# Mutating a nanobody against the copper chaperone CopZ

Target, CopZ: MAATDKETLSVKGMSCGGCVRHVEIALRKVAGVLSVAVDLQAGKVTVEFDPAQTTRDALLKSVTAAGYPAS

Starting nanobody, numbered sequentially along the chain: QVQLQESGGGLVQTGGSLRLSCKASGRTSSIIFMAWSRQAPGKQREFVASIDWEDGDTYYSGSVKGRFTVSRDNAKETVYLQMNDLKPEDSAVYYCAAAVFSSSGGRYYSRDYWGRGTQVTVSS

Computed backbone of the complex, before any changes:
Amino acid sequence: MAATDKETLSVKGMSCGGCVRHVEIALRKVAGVLSVAVDLQAGKVTVEFDPAQTTRDALLKSVTAAGYPAS
Amino acid sequence: QVQLQESGGGLVQTGGSLRLSCKASGRTSSIIFMAWSRQAPGKQREFVASIDWEDGDTYYSGSVKGRFTVSRDNAKETVYLQMNDLKPEDSAVYYCAAAVFSSSGGRYYSRDYWGRGTQVTVSS
Repeated sequence: MAATDKETLSVKGMSCGGCVRHVEIALRKVAGVLSVAVDLQAGKVTVEFDPAQTTRDALLKSVTAAGYPAS
Repeated sequence: QVQLQESGGGLVQTGGSLRLSCKASGRTSSIIFMAWSRQAPGKQREFVASIDWEDGDTYYSGSVKGRFTVSRDNAKETVYLQMNDLKPEDSAVYYCAAAVFSSSGGRYYSRDYWGRGTQVTVSS
């Protein structure tokens, strides 16, 4: 079984419950994303993805473009 | 909290069509997205399609765009994957997943729930 990658992003600016949905949407729009777990209070988002289709940088760009600075 | 049951898999010839269903039960009002992925033997799991549960917006991998359609039944808590013009490379176990919003004690988070999968086999 070829490996998938799992990355944890530090995400700022998530101030309310609706931000969970916004971050989910931003990440799910990126082709190759298999799963997403958002923890709003911790400011952490864990993403499982296919490294042949996307990268950590692409995920960060999508979340940042949605209004949530990420690293 | 959310259980997912896929159905509709089977054997079909190249060029054929098949419709998969995924029924969600439990706390389905908290679903954010539903998605289909697939995994063939010896290969990595691959994103296929997803649907925004509230807005109905749909997203597709490049390999299935134009051939597969994801949809939601308004009266049921069911998502469908209509697969047309099937090819041998579409043979895989197809999994349904749901991204679910949760809140507890003022904490907000999300996680995925998974079905057990349904086999699709496309013969040449």

All structures and outcomes here are computed predictions, not laboratory measurements.

## Ala99→Thr and Tyr108→Glu

Both mutations lie in the nanobody's CDR3. Ala99 grazes target Glu24 and Arg28, while Tyr108 rests against target Cys16, Gly17 and Leu40 and hydrogen-bonds through its backbone to Leu40 and Gln41. Predicted affinity decreases. The variant has no reliable placement on CopZ, and either mutation could be responsible.

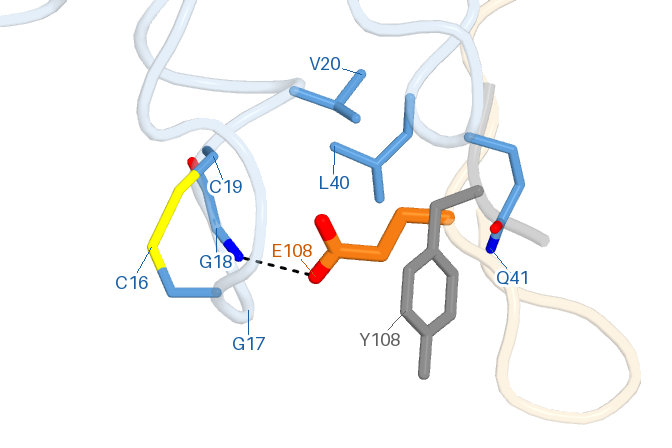
Tyr108→Glu near target Cys16, Gly17 and Leu40, with the old side chain gray, the new one orange and target residues blue. Dashes in these pictures mark polar contacts in a single prediction; only those that persist from model to model count as bonds in the text.

## Phe33→Gln

In CDR1, Phe33 lies against Ile25 and Arg28 on a target helix. With glutamine, predicted affinity decreases sharply, and no dependable binding mode emerges. A polar amide is probably a poor partner for isoleucine and the hydrocarbon stem of arginine.

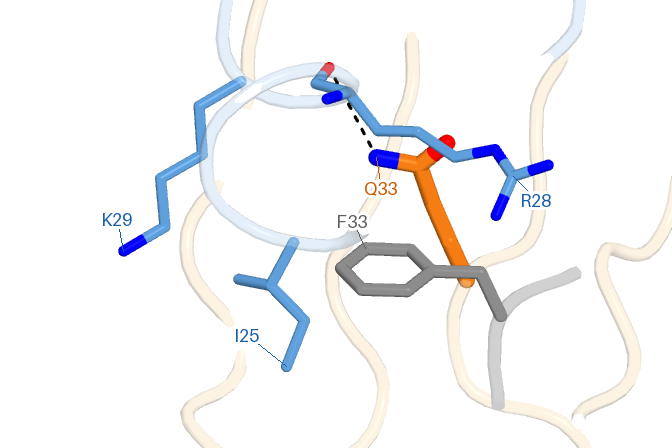
Phe33→Gln beside target Ile25, Arg28 and Lys29.

## Asp55→Gly and Gly106→Leu

Asp55 in CDR2 forms a salt bridge with target Arg21, and the backbone of Gly106 in CDR3 hydrogen-bonds to target Gln41. The pair brings a large decrease in predicted affinity and an uncertain complex. Either the lost charge or leucine's bulk may be at fault.

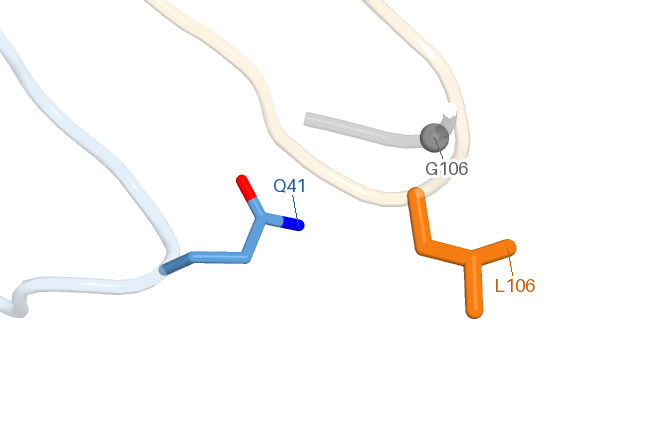
Gly106→Leu near target Gln41, with the variant overlaid on the parent's pose.

## Arg107→Tyr

Arg107 in CDR3 pairs with target Asp39 and leans on Gln41. Predicted affinity decreases steeply, and the nanobody finds no clear position. Tyrosine cannot form that salt bridge, so the positive charge likely matters.

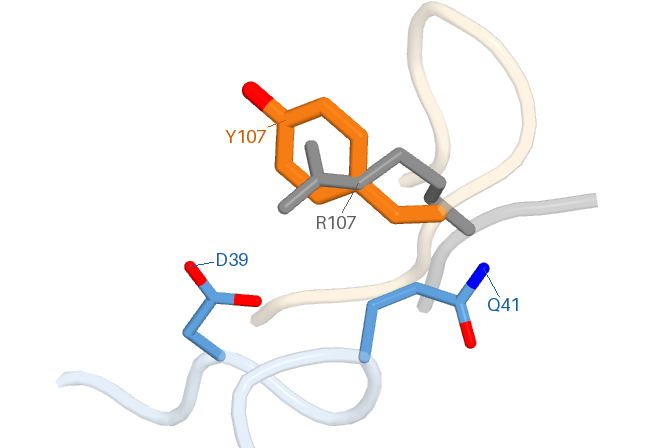
Arg107→Tyr beside target Asp39 and Gln41.

## Asp55→Tyr and Ser110→Ala

Asp55 pairs with target Arg21. Ser110 in CDR3 hydrogen-bonds to target Glu24 and to the backbone of Val38, in a strand. Predicted affinity decreases greatly, with no trustworthy pose. The variant removes both a carboxylate and a hydroxyl, and their effects cannot be separated.

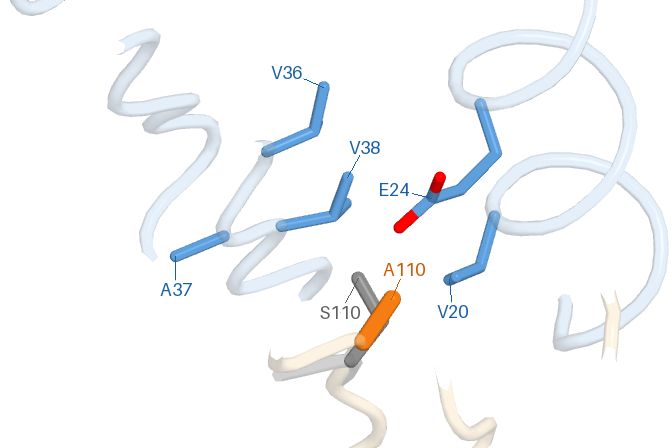
Ser110→Ala near target Glu24 and Val38.

## Ile32→Val and Ala99→Asp

Ile32 in CDR1 sits against target Arg21 and Glu24, and Ala99 lightly touches Glu24 and Arg28. A large decrease in predicted affinity follows, and the docking is unresolved. Valine offers less packing surface, while aspartate may be repelled by Glu24.

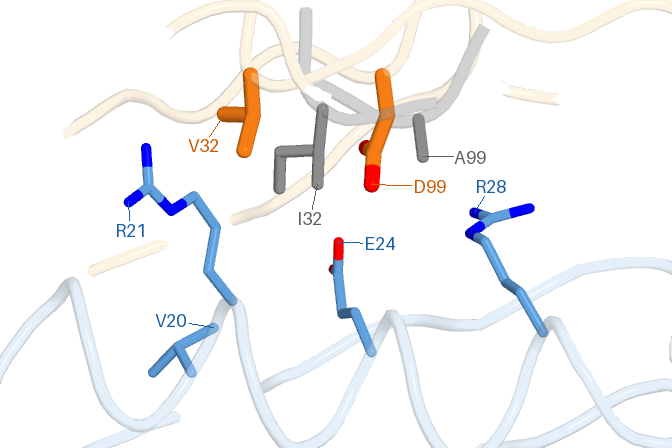
Ile32→Val and Ala99→Asp near target Arg21, Glu24 and Arg28.

## Tyr108→Leu and Asp112→Trp

Tyr108 covers target Cys16, Gly17 and Leu40. Asp112 in CDR3 forms a salt bridge with target Arg28 and touches Ser35, but also lies near the like charge of Glu24. Predicted affinity decreases sharply, without a credible pose. Tryptophan may be too large for this polar site, though leucine could also contribute.

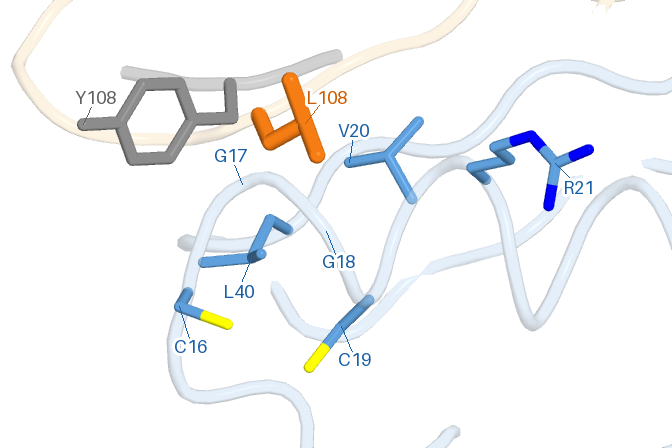
Tyr108→Leu near target Cys16, Gly17 and Leu40, overlaid on the parent's pose.

## Ser110→Asn and Arg111→Lys

Ser110 bonds to target Glu24 and Val38, whereas its neighbor Arg111 only brushes target Val36. This variant shows a steep decrease in predicted affinity and no settled orientation. Since lysine preserves the charge, a poor fit of asparagine in serine's place is plausible but unproven.

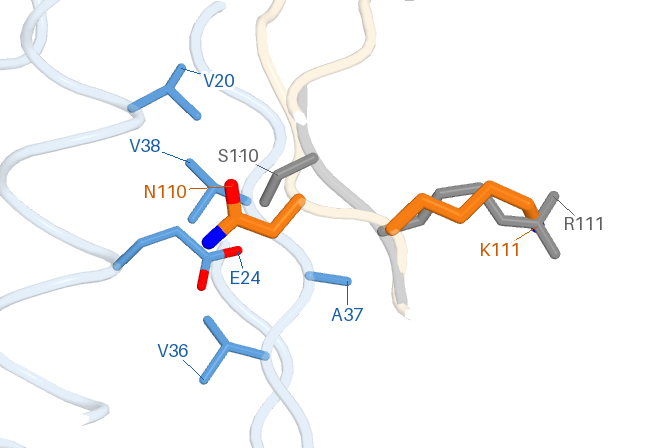
Ser110→Asn and Arg111→Lys near target Glu24, Val36 and Val38, overlaid on the parent's pose.

## Tyr109→Met

Tyr109 in CDR3 makes only glancing contact with target Val20, Val38 and Asp39. With methionine, predicted affinity decreases. Met109 settles against Asp39, and the binder's Ser110 stops packing on target Glu24, so the new contact may come at a cost to the adjacent loop.

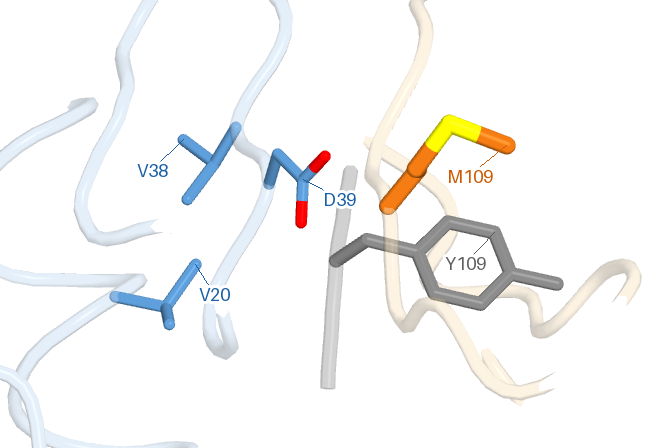
Tyr109→Met near target Val20, Val38 and Asp39.

## Asp112→Glu

Asp112 lies between an attraction to target Arg28 and a repulsion from target Glu24. Lengthening it by a methylene decreases predicted affinity greatly and leaves the pose in doubt. Keeping the charge is not enough, and the site probably needs a short side chain.

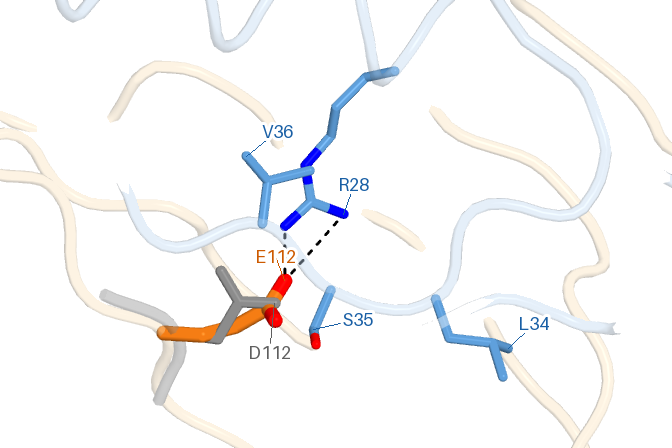
Asp112→Glu near target Arg28, Ser35 and Val36.

## Phe33→Gln and Ala99→Asn

Phe33 contacts target Ile25 and Arg28, and Ala99 skims Glu24 and Arg28. Predicted affinity decreases sharply, with no convincing complex. Gln33 does this alone, so little can be learned about Asn99.

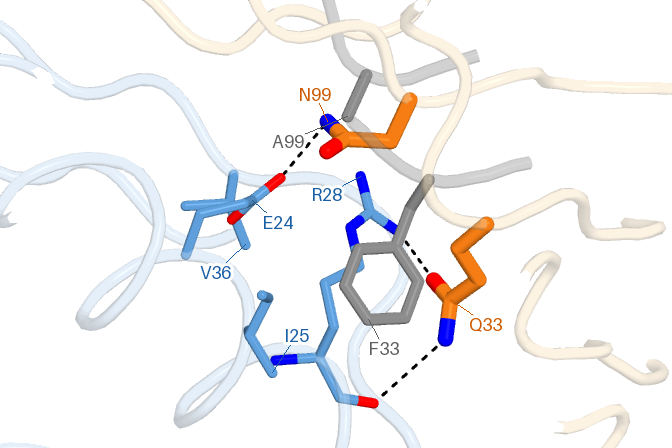
Phe33→Gln and Ala99→Asn near target Glu24, Ile25 and Arg28.

## Gly106→Asn and Asp112→Asn

Gly106 bonds to target Gln41 through its backbone, while Asp112 pairs with target Arg28 close to Glu24. Predicted affinity increases, and this variant becomes the parent.

Asn106 keeps the bond to Gln41. Asn112 hydrogen-bonds to Arg28 and the backbone of target Val36 and still touches Ser35, although the binder's Tyr108 loses contact with target Cys16. A neutral amide of aspartate's size plausibly relieves the repulsion from Glu24 while still engaging Arg28, but neither mutation is tested alone.

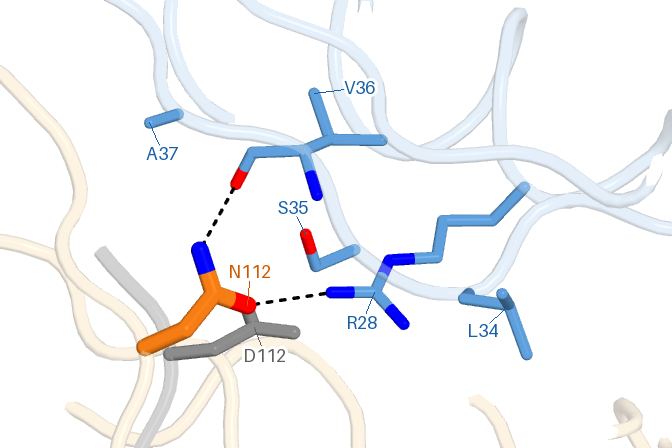
Asp112→Asn near target Arg28, Ser35 and Val36.

## Ser102→Tyr and Asn112→Asp

Ser102 in CDR3 has no lasting contact with CopZ, and Asn112 bonds to target Arg28 and Val36. The result is a large decrease in predicted affinity. Tyr102 gains no steady contact. Asp112 keeps the Val36 bond and restores both the salt bridge and the repulsion from target Glu24. This supports a preference for a neutral residue at 112, although tyrosine could act indirectly.

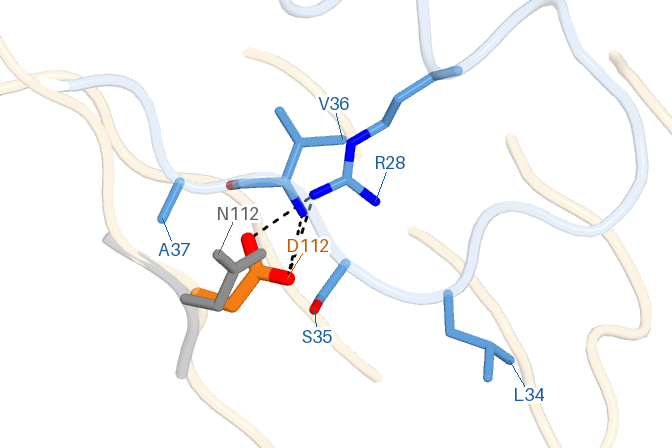
Asn112→Asp near target Arg28, Ser35 and Val36.

## Phe33→Arg and Tyr108→Trp

Phe33 rests on target Ile25 and Arg28, and Tyr108 on target Gly17 and Leu40. Predicted affinity decreases steeply, and the binding mode is uncertain. Arg33 would bring a positive charge beside Arg28, and Trp108 adds bulk. Either might disrupt the fit.

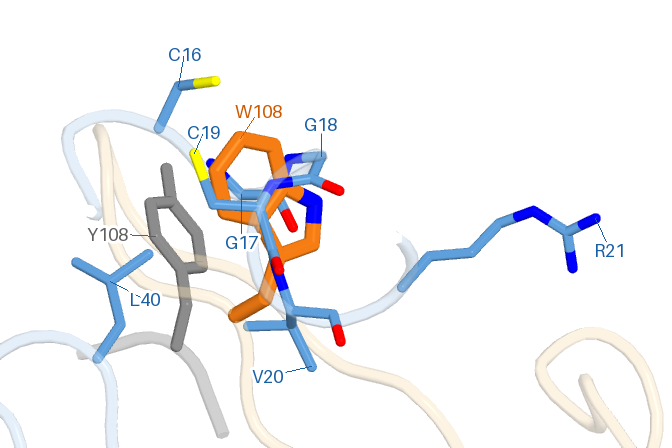
Tyr108→Trp near target Gly17 and Leu40, overlaid on the parent's pose.

## Tyr109→Arg and Ser110→Thr

Tyr109 grazes target Val20, Val38 and Asp39, while Ser110 bonds to Glu24 and Val38. Together these mutations decrease predicted affinity. Arg109 lies against Asp39 without a salt bridge. Thr110 retains serine's hydrogen bonds and adds one to the backbone of target Val36, but no longer packs on Glu24. As with Met109, that lost packing may matter, despite the added contacts.

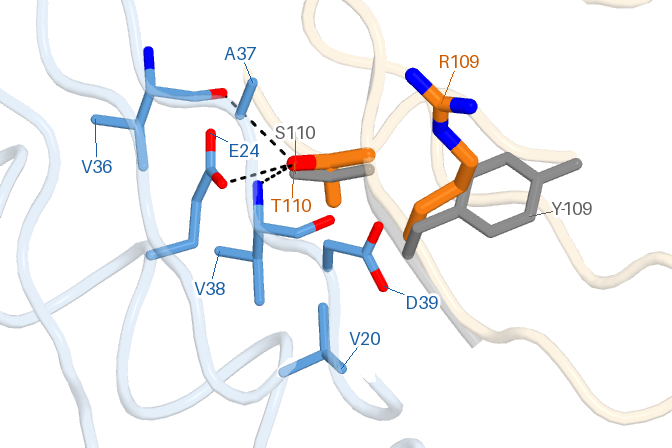
Tyr109→Arg and Ser110→Thr near target Glu24, Val36, Val38 and Asp39.

## Ala35→Asp and Ala99→Lys

The binder's Ala35, in CDR1, just reaches target Arg28, and Ala99 just reaches Glu24 and Arg28. Predicted affinity decreases greatly, and no reliable pose is found. Although the new charges look complementary to Arg28 and Glu24, there may be too little room or water around them.

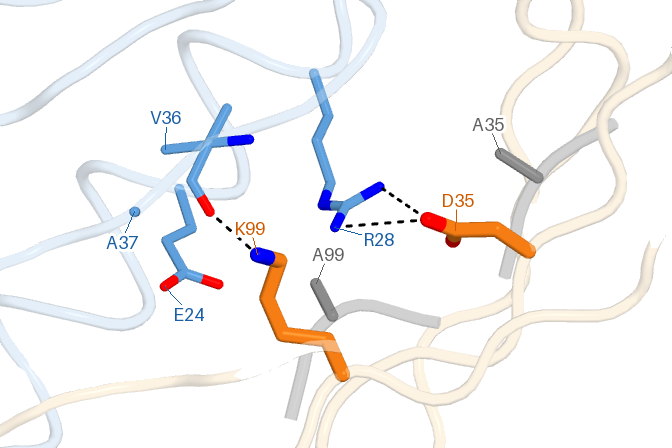
Ala35→Asp and Ala99→Lys near target Glu24 and Arg28.

## Tyr108→Glu

Tyr108 lies on target Gly17 and Leu40, with backbone bonds to Leu40 and Gln41. Predicted affinity is essentially unchanged, and the parent stays. Glu108 keeps those bonds and the Leu40 packing, though it and the binder's Phe101 both lose contact with Gly17. The backbone seems to matter more than the ring. This casts suspicion on Thr99 in the first variant, although that had a different parent.

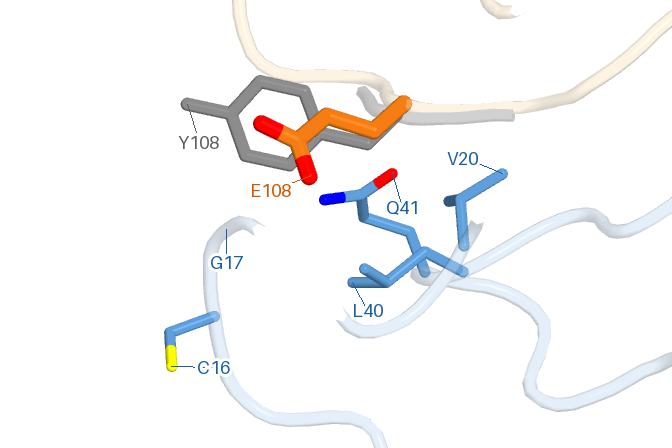
Tyr108→Glu near target Gly17, Leu40 and Gln41.

## Tyr109→Gly

Tyr109 sits at the fringe of target Val20, Val38 and Asp39. Removing its side chain leaves predicted affinity about level, and the mutation is not carried forward. Gly109 still grazes both valines. The ring appears dispensable, even though the variants that press on Asp39 from here fare worse.

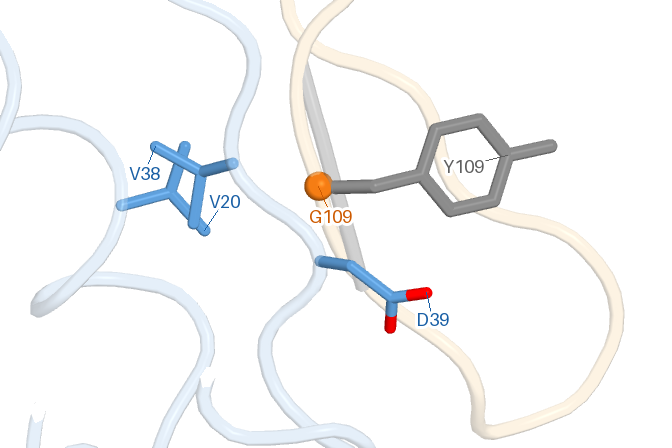
Tyr109→Gly near target Val20, Val38 and Asp39.

## Phe33→Ile

Phe33 packs against target Ile25 and Arg28. With isoleucine, predicted affinity increases, and the mutation is kept. Ile33 touches the same residues, so the contacts alone do not explain the gain. Alongside the glutamine and arginine variants, it suggests a hydrophobic site where a compact, branched side chain fits better than a ring.

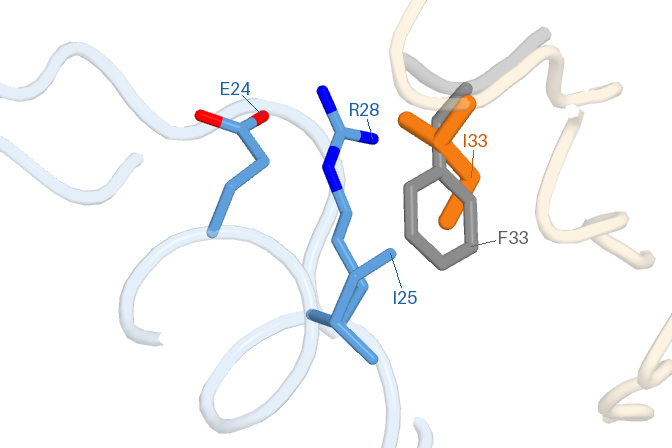
Phe33→Ile beside target Glu24, Ile25 and Arg28.

## The final design and what CopZ asks of a binder

The best design carries Phe33→Ile, Gly106→Asn and Asp112→Asn. Its predicted affinity is far above that of the starting nanobody, and its interface is modelled with moderate confidence.

Final sequence: QVQLQESGGGLVQTGGSLRLSCKASGRTSSIIIMAWSRQAPGKQREFVASIDWEDGDTYYSGSVKGRFTVSRDNAKETVYLQMNDLKPEDSAVYYCAAAVFSSSGNRYYSRNYWGRGTQVTVSS

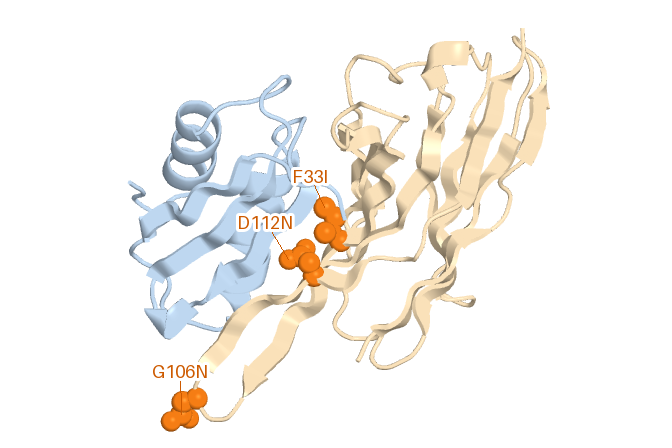
The final complex, with CopZ pale blue, the nanobody pale orange and the mutated side chains as orange spheres.

Along the target helix, the predictions favor hydrophobic side chains at binder positions 32 and 33, especially Ile33 against Ile25 and Arg28. Target Arg21 is met by the binder's acidic Asp52, Glu54 and Asp55, though none is tested alone.

In CDR3, they favor Arg107 opposite target Asp39, the small hydroxyl-bearing Ser110 at Glu24 and Val38, and a short, neutral amide at 112 beside Arg28. Binder positions 106, 108 and 110 supply backbone hydrogen bonds to target Gln41, Leu40 and Val38, while the rings at 108 and 109 appear optional.

The predictions argue against polar or charged residues at binder position 33, losing the positive charge at 107, and acidic or bulky residues at 112. They also favor leaving Ala99 small, since every variant that enlarges it fares worse, though always alongside another mutation.